Designing a helical binder for an MmcQ/YjbR family protein

A tryptophan on a loop marks this site on the target, an MmcQ/YjbR family DNA-binding protein from Alphaproteobacteria. The binder is a 72-residue helical miniprotein. All structures and outcomes here are computed, and none was measured.

Target sequence: MSDVNSIFERLKLLAVQAGLPEVEQSTHYGTPALKVGGKAFVSVKNDETIVLAVPIDEKERLIEMAPDIYFQTDHYRGWPSLPVRIDEISDDELKMRLVAAWRFRAPKKLAATYQG

Starting binder: NDEDEEELLRLYSQGTMYAHMWDPADEELKRLRASGGPSSAIREVERALRSYERMIRILRRLVREVERRMAQ

Computed backbone of the complex, before any changes:
Amino acid sequence: MSDVNSIFERLKLLAVQAGLPEVEQSTHYGTPALKVGGKAFVSVKNDETIVLAVPIDEKERLIEMAPDIYFQTDHYRGWPSLPVRIDEISDDELKMRLVAAWRFRAPKKLAATYQG
Amino acid sequence: NDEDEEELLRLYSQGTMYAHMWDPADEELKRLRASGGPSSAIREVERALRSYERMIRILRRLVREVERRMAQ
């Protein structure tokens, strides 16, 4: 069982392990978030859920393939934001998703410098 | 083009914002109804939820318009 602070510490650790440059700790509409270029790529919605930045078509595929991990409510449909059940996702998969989210939000010049 | 891509990203950011605001407002509404909260408080939250829904509908339409331009 995780709380919001421990979830955020997990996200920060994984971002460091992945070597993601220029990650900013911040808030995104009142929740803890990691940002790049002023844009949130992940936020901690509550003690069960994070929200990742994911392209819409990829989001729909992830939900279809792994509905125990990835989901959405009606209000997230059509936006590139993907709720994730934090207790169901492994650190290895979460790290991979954080890299993808960072690439999605990062300025093009910065993203081009990252080898991950 | 680059202006259309920028506009699409702005619209996505706004849509994500309203999606994030929906859940706590909906939870507040459920709490007020379950506890028998004042009618004026319930109406205020209901008004906020209707506003968020309207904004989401508008933003979806604008996204489709930008996508049509980008597809031409």

Each candidate adds mutations to the running best, initially the starting binder, and they are kept only if it takes over. Mutated residues always belong to the binder.

Binder L11 grazes that tryptophan, target W79, while Y12 rests on target I56, W79 and P80, and D23 forms a salt bridge with target K45. Is L11V/Y12W/D23E predicted to bind more strongly than the running best? No, more weakly. It has no reliable pose, so the cause is unclear.

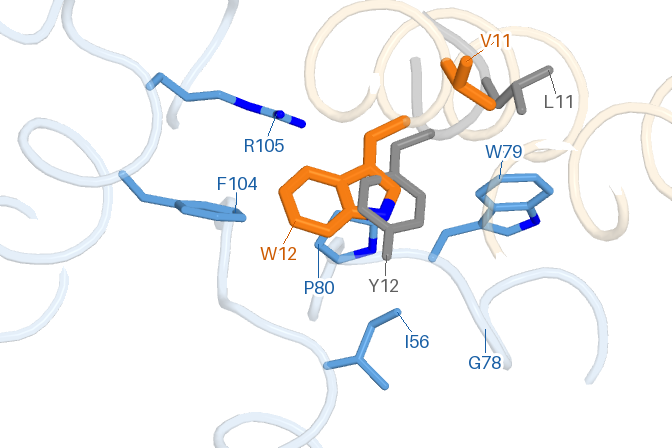
Y12W and L11V near target I56, W79 and P80, with old side chains gray, new ones orange and target residues blue. These views use one predicted model apiece and draw its polar contacts as dashes; the text follows the consensus of the predictions, so the two can differ.

Besides Y12's contacts, binder W22 packs against and hydrogen-bonds to target H75. Is predicted binding worse or better with Y12L/W22Y? Better, and this becomes the running best. L12 touches W79 and Y22 keeps the H75 packing, while binder H20 gains a hydrogen bond to target S81 and binder V63 reaches W79. Smaller side chains may let the helices settle closer.

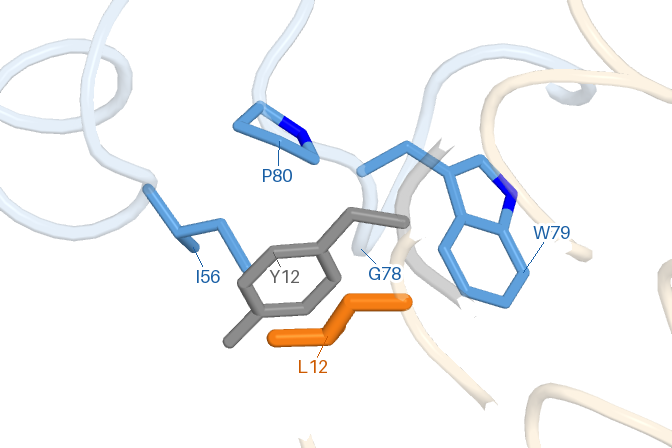
Y12L beside target I56, W79 and P80.

L11 skims target W79, L59 packs against it, and M21 lies on target Y29. Is L11F/M21K/L59F expected to hold the target as well as before? No, far less well, and its placement is uncertain. Extra bulk near W79 or the new charge near Y29 could be responsible.

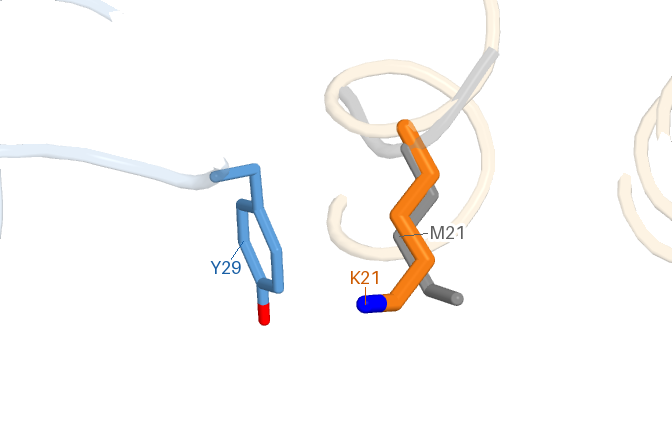
M21K by target Y29, with the variant overlaid on the earlier pose.

L12 leans on target W79, which L11 only brushes. Does L11F/L12H improve the modelled fit? No, predicted binding worsens. H12 reaches W79 and P80 and F11 adds little, while binder H20 loses its bond to target S81 and binder M21 leaves target Y29. A polar ring may suit this greasy patch less than leucine does.

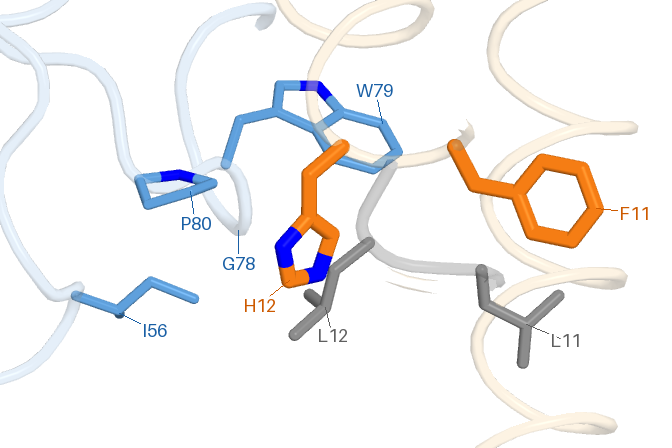
L12H and L11F near target I56, W79 and P80.

L11 sits at the edge of target W79, and E27 lightly touches target K45 and N46. Is L11R/E27K a stronger predicted binder? No, much weaker, with no dependable pose. K27 may repel K45, and arginine may disturb the binder's own packing.

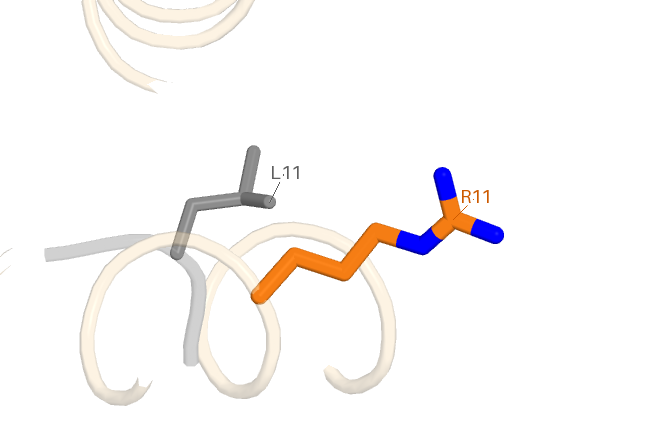
L11R overlaid on the earlier pose, with no target residue close enough to show.

H20 nestles among target H28, Y29, V51 and Y76 and bonds to S81, and V63 contacts target W79. Is computed binding worse or better with H20N/V63P? Far worse, and no clear pose emerges. Asparagine probably fills less of the site, and proline tends to break helices.

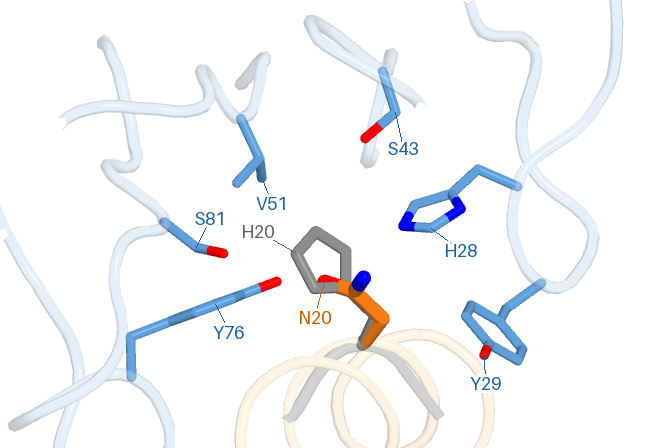
H20N overlaid on the earlier pose, amid target H28, Y29, V51, Y76 and S81.

T16 now makes only glancing contact around target S81, M17 rests on target Y29, and H20 has the contacts just described. Is T16S/M17D/H20Y expected to hold on as well as before? Yes, even better, making it the running best. S16 packs on target P80 and bonds to S81, D17 forms salt bridges with target K39 and R105, and Y20 lies against target A40 and S43. Binder S13 also gains a bond to R105, and L12 extends to target I56 and P80. Charge pairing plausibly helps, though the three mutations share the credit.

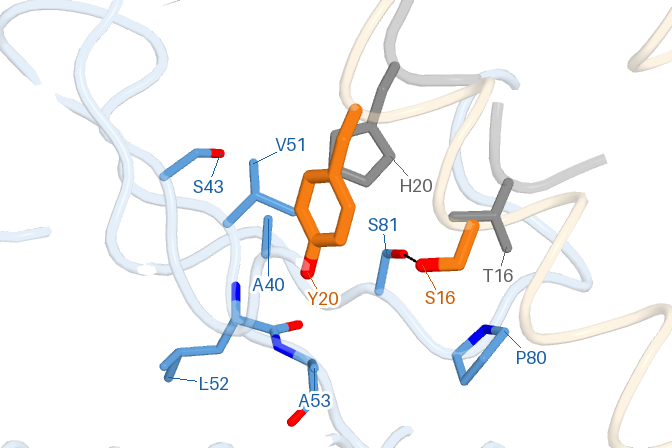
H20Y and T16S with target A40, S43, P80 and S81.

E27 now pairs with target K45, while E3 and E53 make no lasting target contact. Does E3A/E27D/E53D improve the modelled fit? Yes, predicted binding improves greatly, and this is the new running best. D27 keeps the salt bridge, and the other two positions stay off the interface. The contacts do not explain so large a gain.

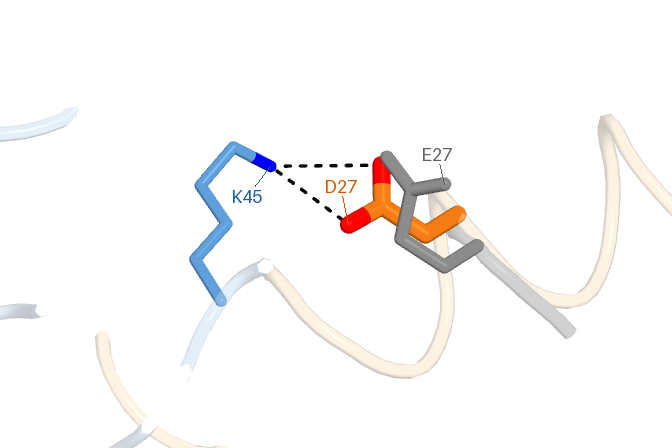
E27D beside target K45.

D2 is off the interface, S13 bonds to target R105, and R60 bonds to the backbone of target R77 while packing on W79. Is D2E/S13D/R60Y predicted to be a stronger binder? No, far weaker. Y60 keeps both contacts and D13 pairs with target K39 and R105, but binder D17 loses K39 and joins Y20 against target Y29. Binder L12 leaves target I56, and S16 leaves target P80. The new salt bridges apparently cannot offset this rearrangement.

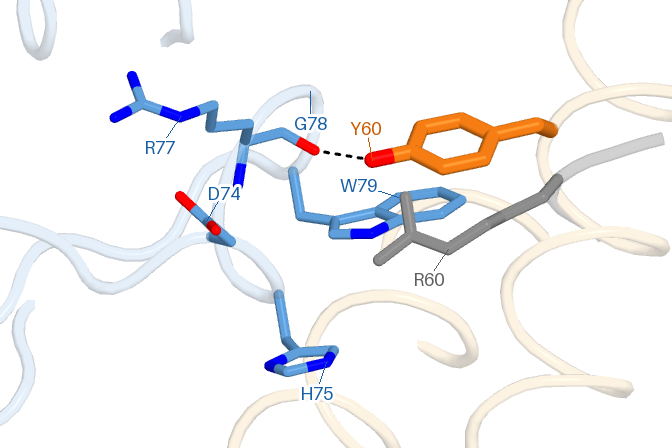
R60Y near target R77 and W79.

S13 bonds to target R105, E28 lies on target Y29, and binder I56 touches target W79. Is predicted binding worse or better with S13A/E28D/I56A? Much worse, and the pose is unresolved. Shortening all three side chains may remove support at several points at once.

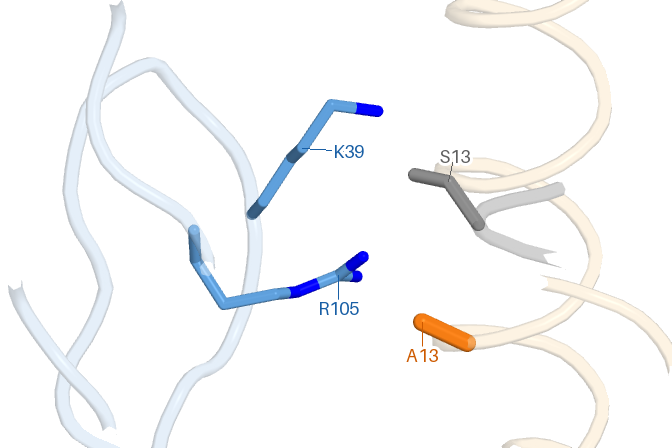
S13A overlaid on the earlier pose, near target K39 and R105.

M21 packs on target H28 and bonds to it through the backbone, S13 holds target R105, and R60 meets target R77 and W79. Is S13D/M21L/R60Y expected to hold on as well as before? No, less well. L21 moves to target Y29, D13 again pairs with target K39 and R105, and Y60 keeps arginine's contacts. The same losses at target I56, P80 and K39 recur, perhaps explaining the decline.

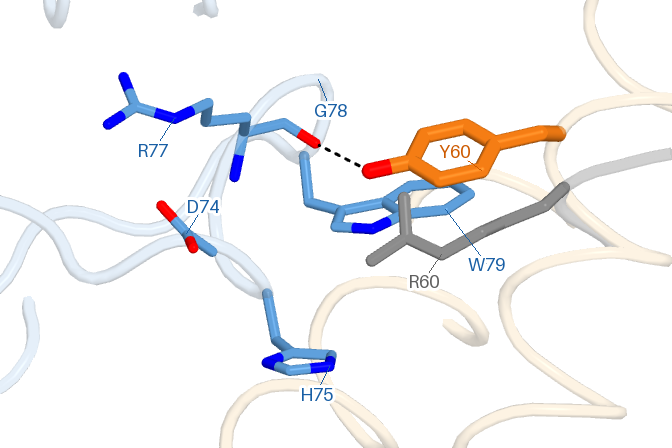
R60Y with target D74, R77 and W79.

A19 fits against target H75 and Y76, with a backbone bond to H75. E28 packs on target Y29, which A48 just brushes. Does A19Y/E28N/A48L improve the modelled fit? No, predicted binding worsens sharply, with no trustworthy pose. Tyrosine may be too large for alanine's niche.

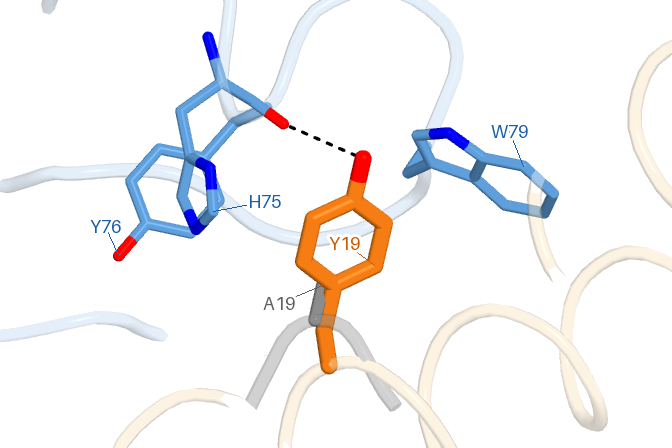
A19Y near target H75, Y76 and W79.

L12 covers target I56, W79 and P80, and D23 touches target H75, pairs with K45 and bonds to Y76. Is L12F/D23Q a stronger predicted binder? No, far weaker. F12 keeps the same partners, but the pose shifts and Q23 retains only packing on K45. Losing the negative charge and hydrogen bond is a plausible cause, although the bulkier F12 could contribute.

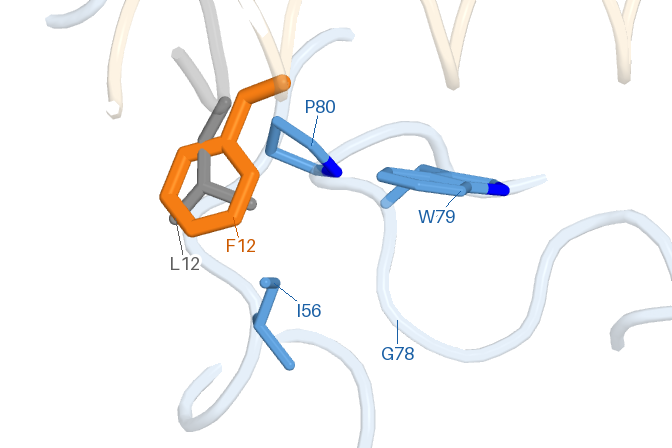
L12F against target I56, W79 and P80.

M21 holds target H28, D23 links target K45, H75 and Y76, and E28 rests on target Y29. Is computed binding worse or better with M21K/D23E/E28L? Far worse. K21 turns to Y29 and L28 disengages, while E23 keeps its salt bridge but trades H75 and Y76 for target T73. Charge alone may not suffice here, since aspartate's shorter reach could matter too.

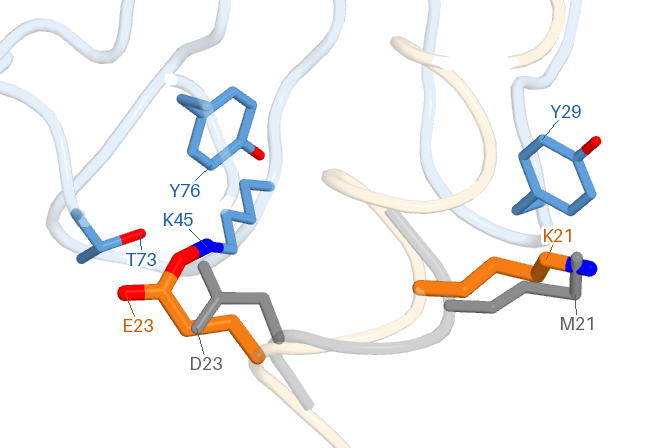
D23E and M21K near target Y29, K45, T73 and Y76, with the old binder overlaid on the new pose.

D2 has no stable partner, and R60 spans target W79 and the R77 backbone. Is D2E/R60Y expected to hold on as well as before? No, far less well. Y60 keeps only W79, and binder L12, S13 and S16 each lose a contact. With E2 still off the interface, R60Y is the likelier cause, consistent with both earlier candidates carrying it.

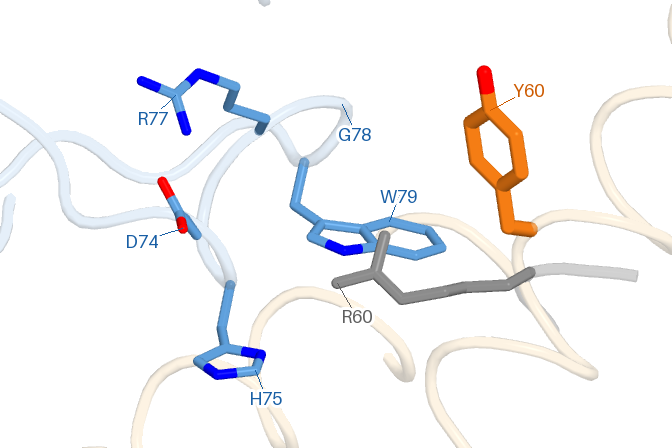
R60Y beside target R77, G78 and W79.

L11 is marginal to target W79, and E28 contacts target Y29. Does L11R/E28I improve the modelled fit? No, predicted binding drops steeply, and the binder cannot be placed reliably. Every candidate altering L11 has fared worse, hinting at a structural role, but so has every one altering E28.

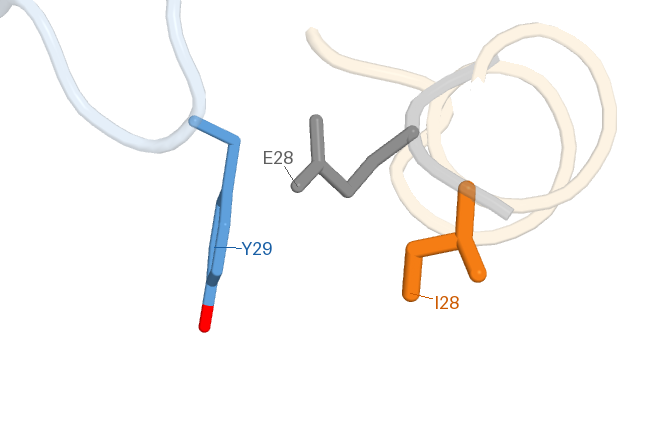
E28I near target Y29.

L12 spans target I56, W79 and P80, while A25 and V45 both touch target Y29. Is L12I/A25K/V45I predicted to bind more strongly than the running best? No, much more weakly. I12 reaches only P80, and K25 and I45 both lose Y29. Isoleucine's branching may fit poorly, and the larger residues may not suit the space around Y29.

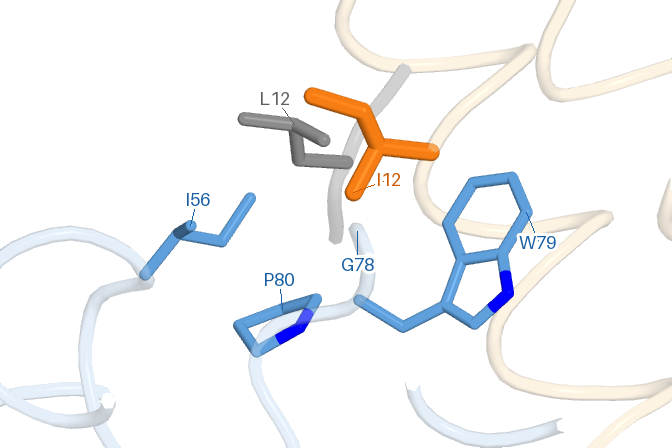
L12I near target I56, W79 and P80.

The best design overall combines Y12L/W22Y, T16S/M17D/H20Y and E3A/E27D/E53D. It is predicted to bind far better than the start, with a confidently modelled interface.

Final binder: NDADEEELLRLLSQGSDYAYMYDPADDELKRLRASGGPSSAIREVERALRSYDRMIRILRRLVREVERRMAQ

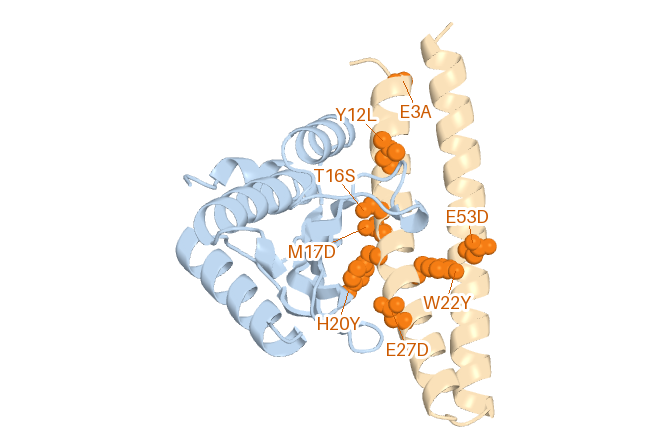
The whole final complex, with the target pale blue, the binder pale orange and side chains that differ from the start as orange spheres.

The predictions favor leucine at binder position 12 against target I56, W79 and P80, with binder I56 and R60 also covering W79 and R60 bonding to the target R77 backbone. They favor serines at 13 and 16 for target R105 and S81, and aspartates at 17, facing target K39 and R105, and at 23 and 27, facing target K45. Small A19 fits target H75 and Y76, and aromatic Y20 lies across target A40 and S43. Binder M21 holds target H28, while A25, E28 and V45 surround target Y29.

They disfavor replacing L11, D23 or E28, rings or isoleucine at 12, bulk at 19 or 25, lysine at 21 or 27, tyrosine at 60 and proline within a helix. Because mutations always came in groups, each single-position preference remains an inference.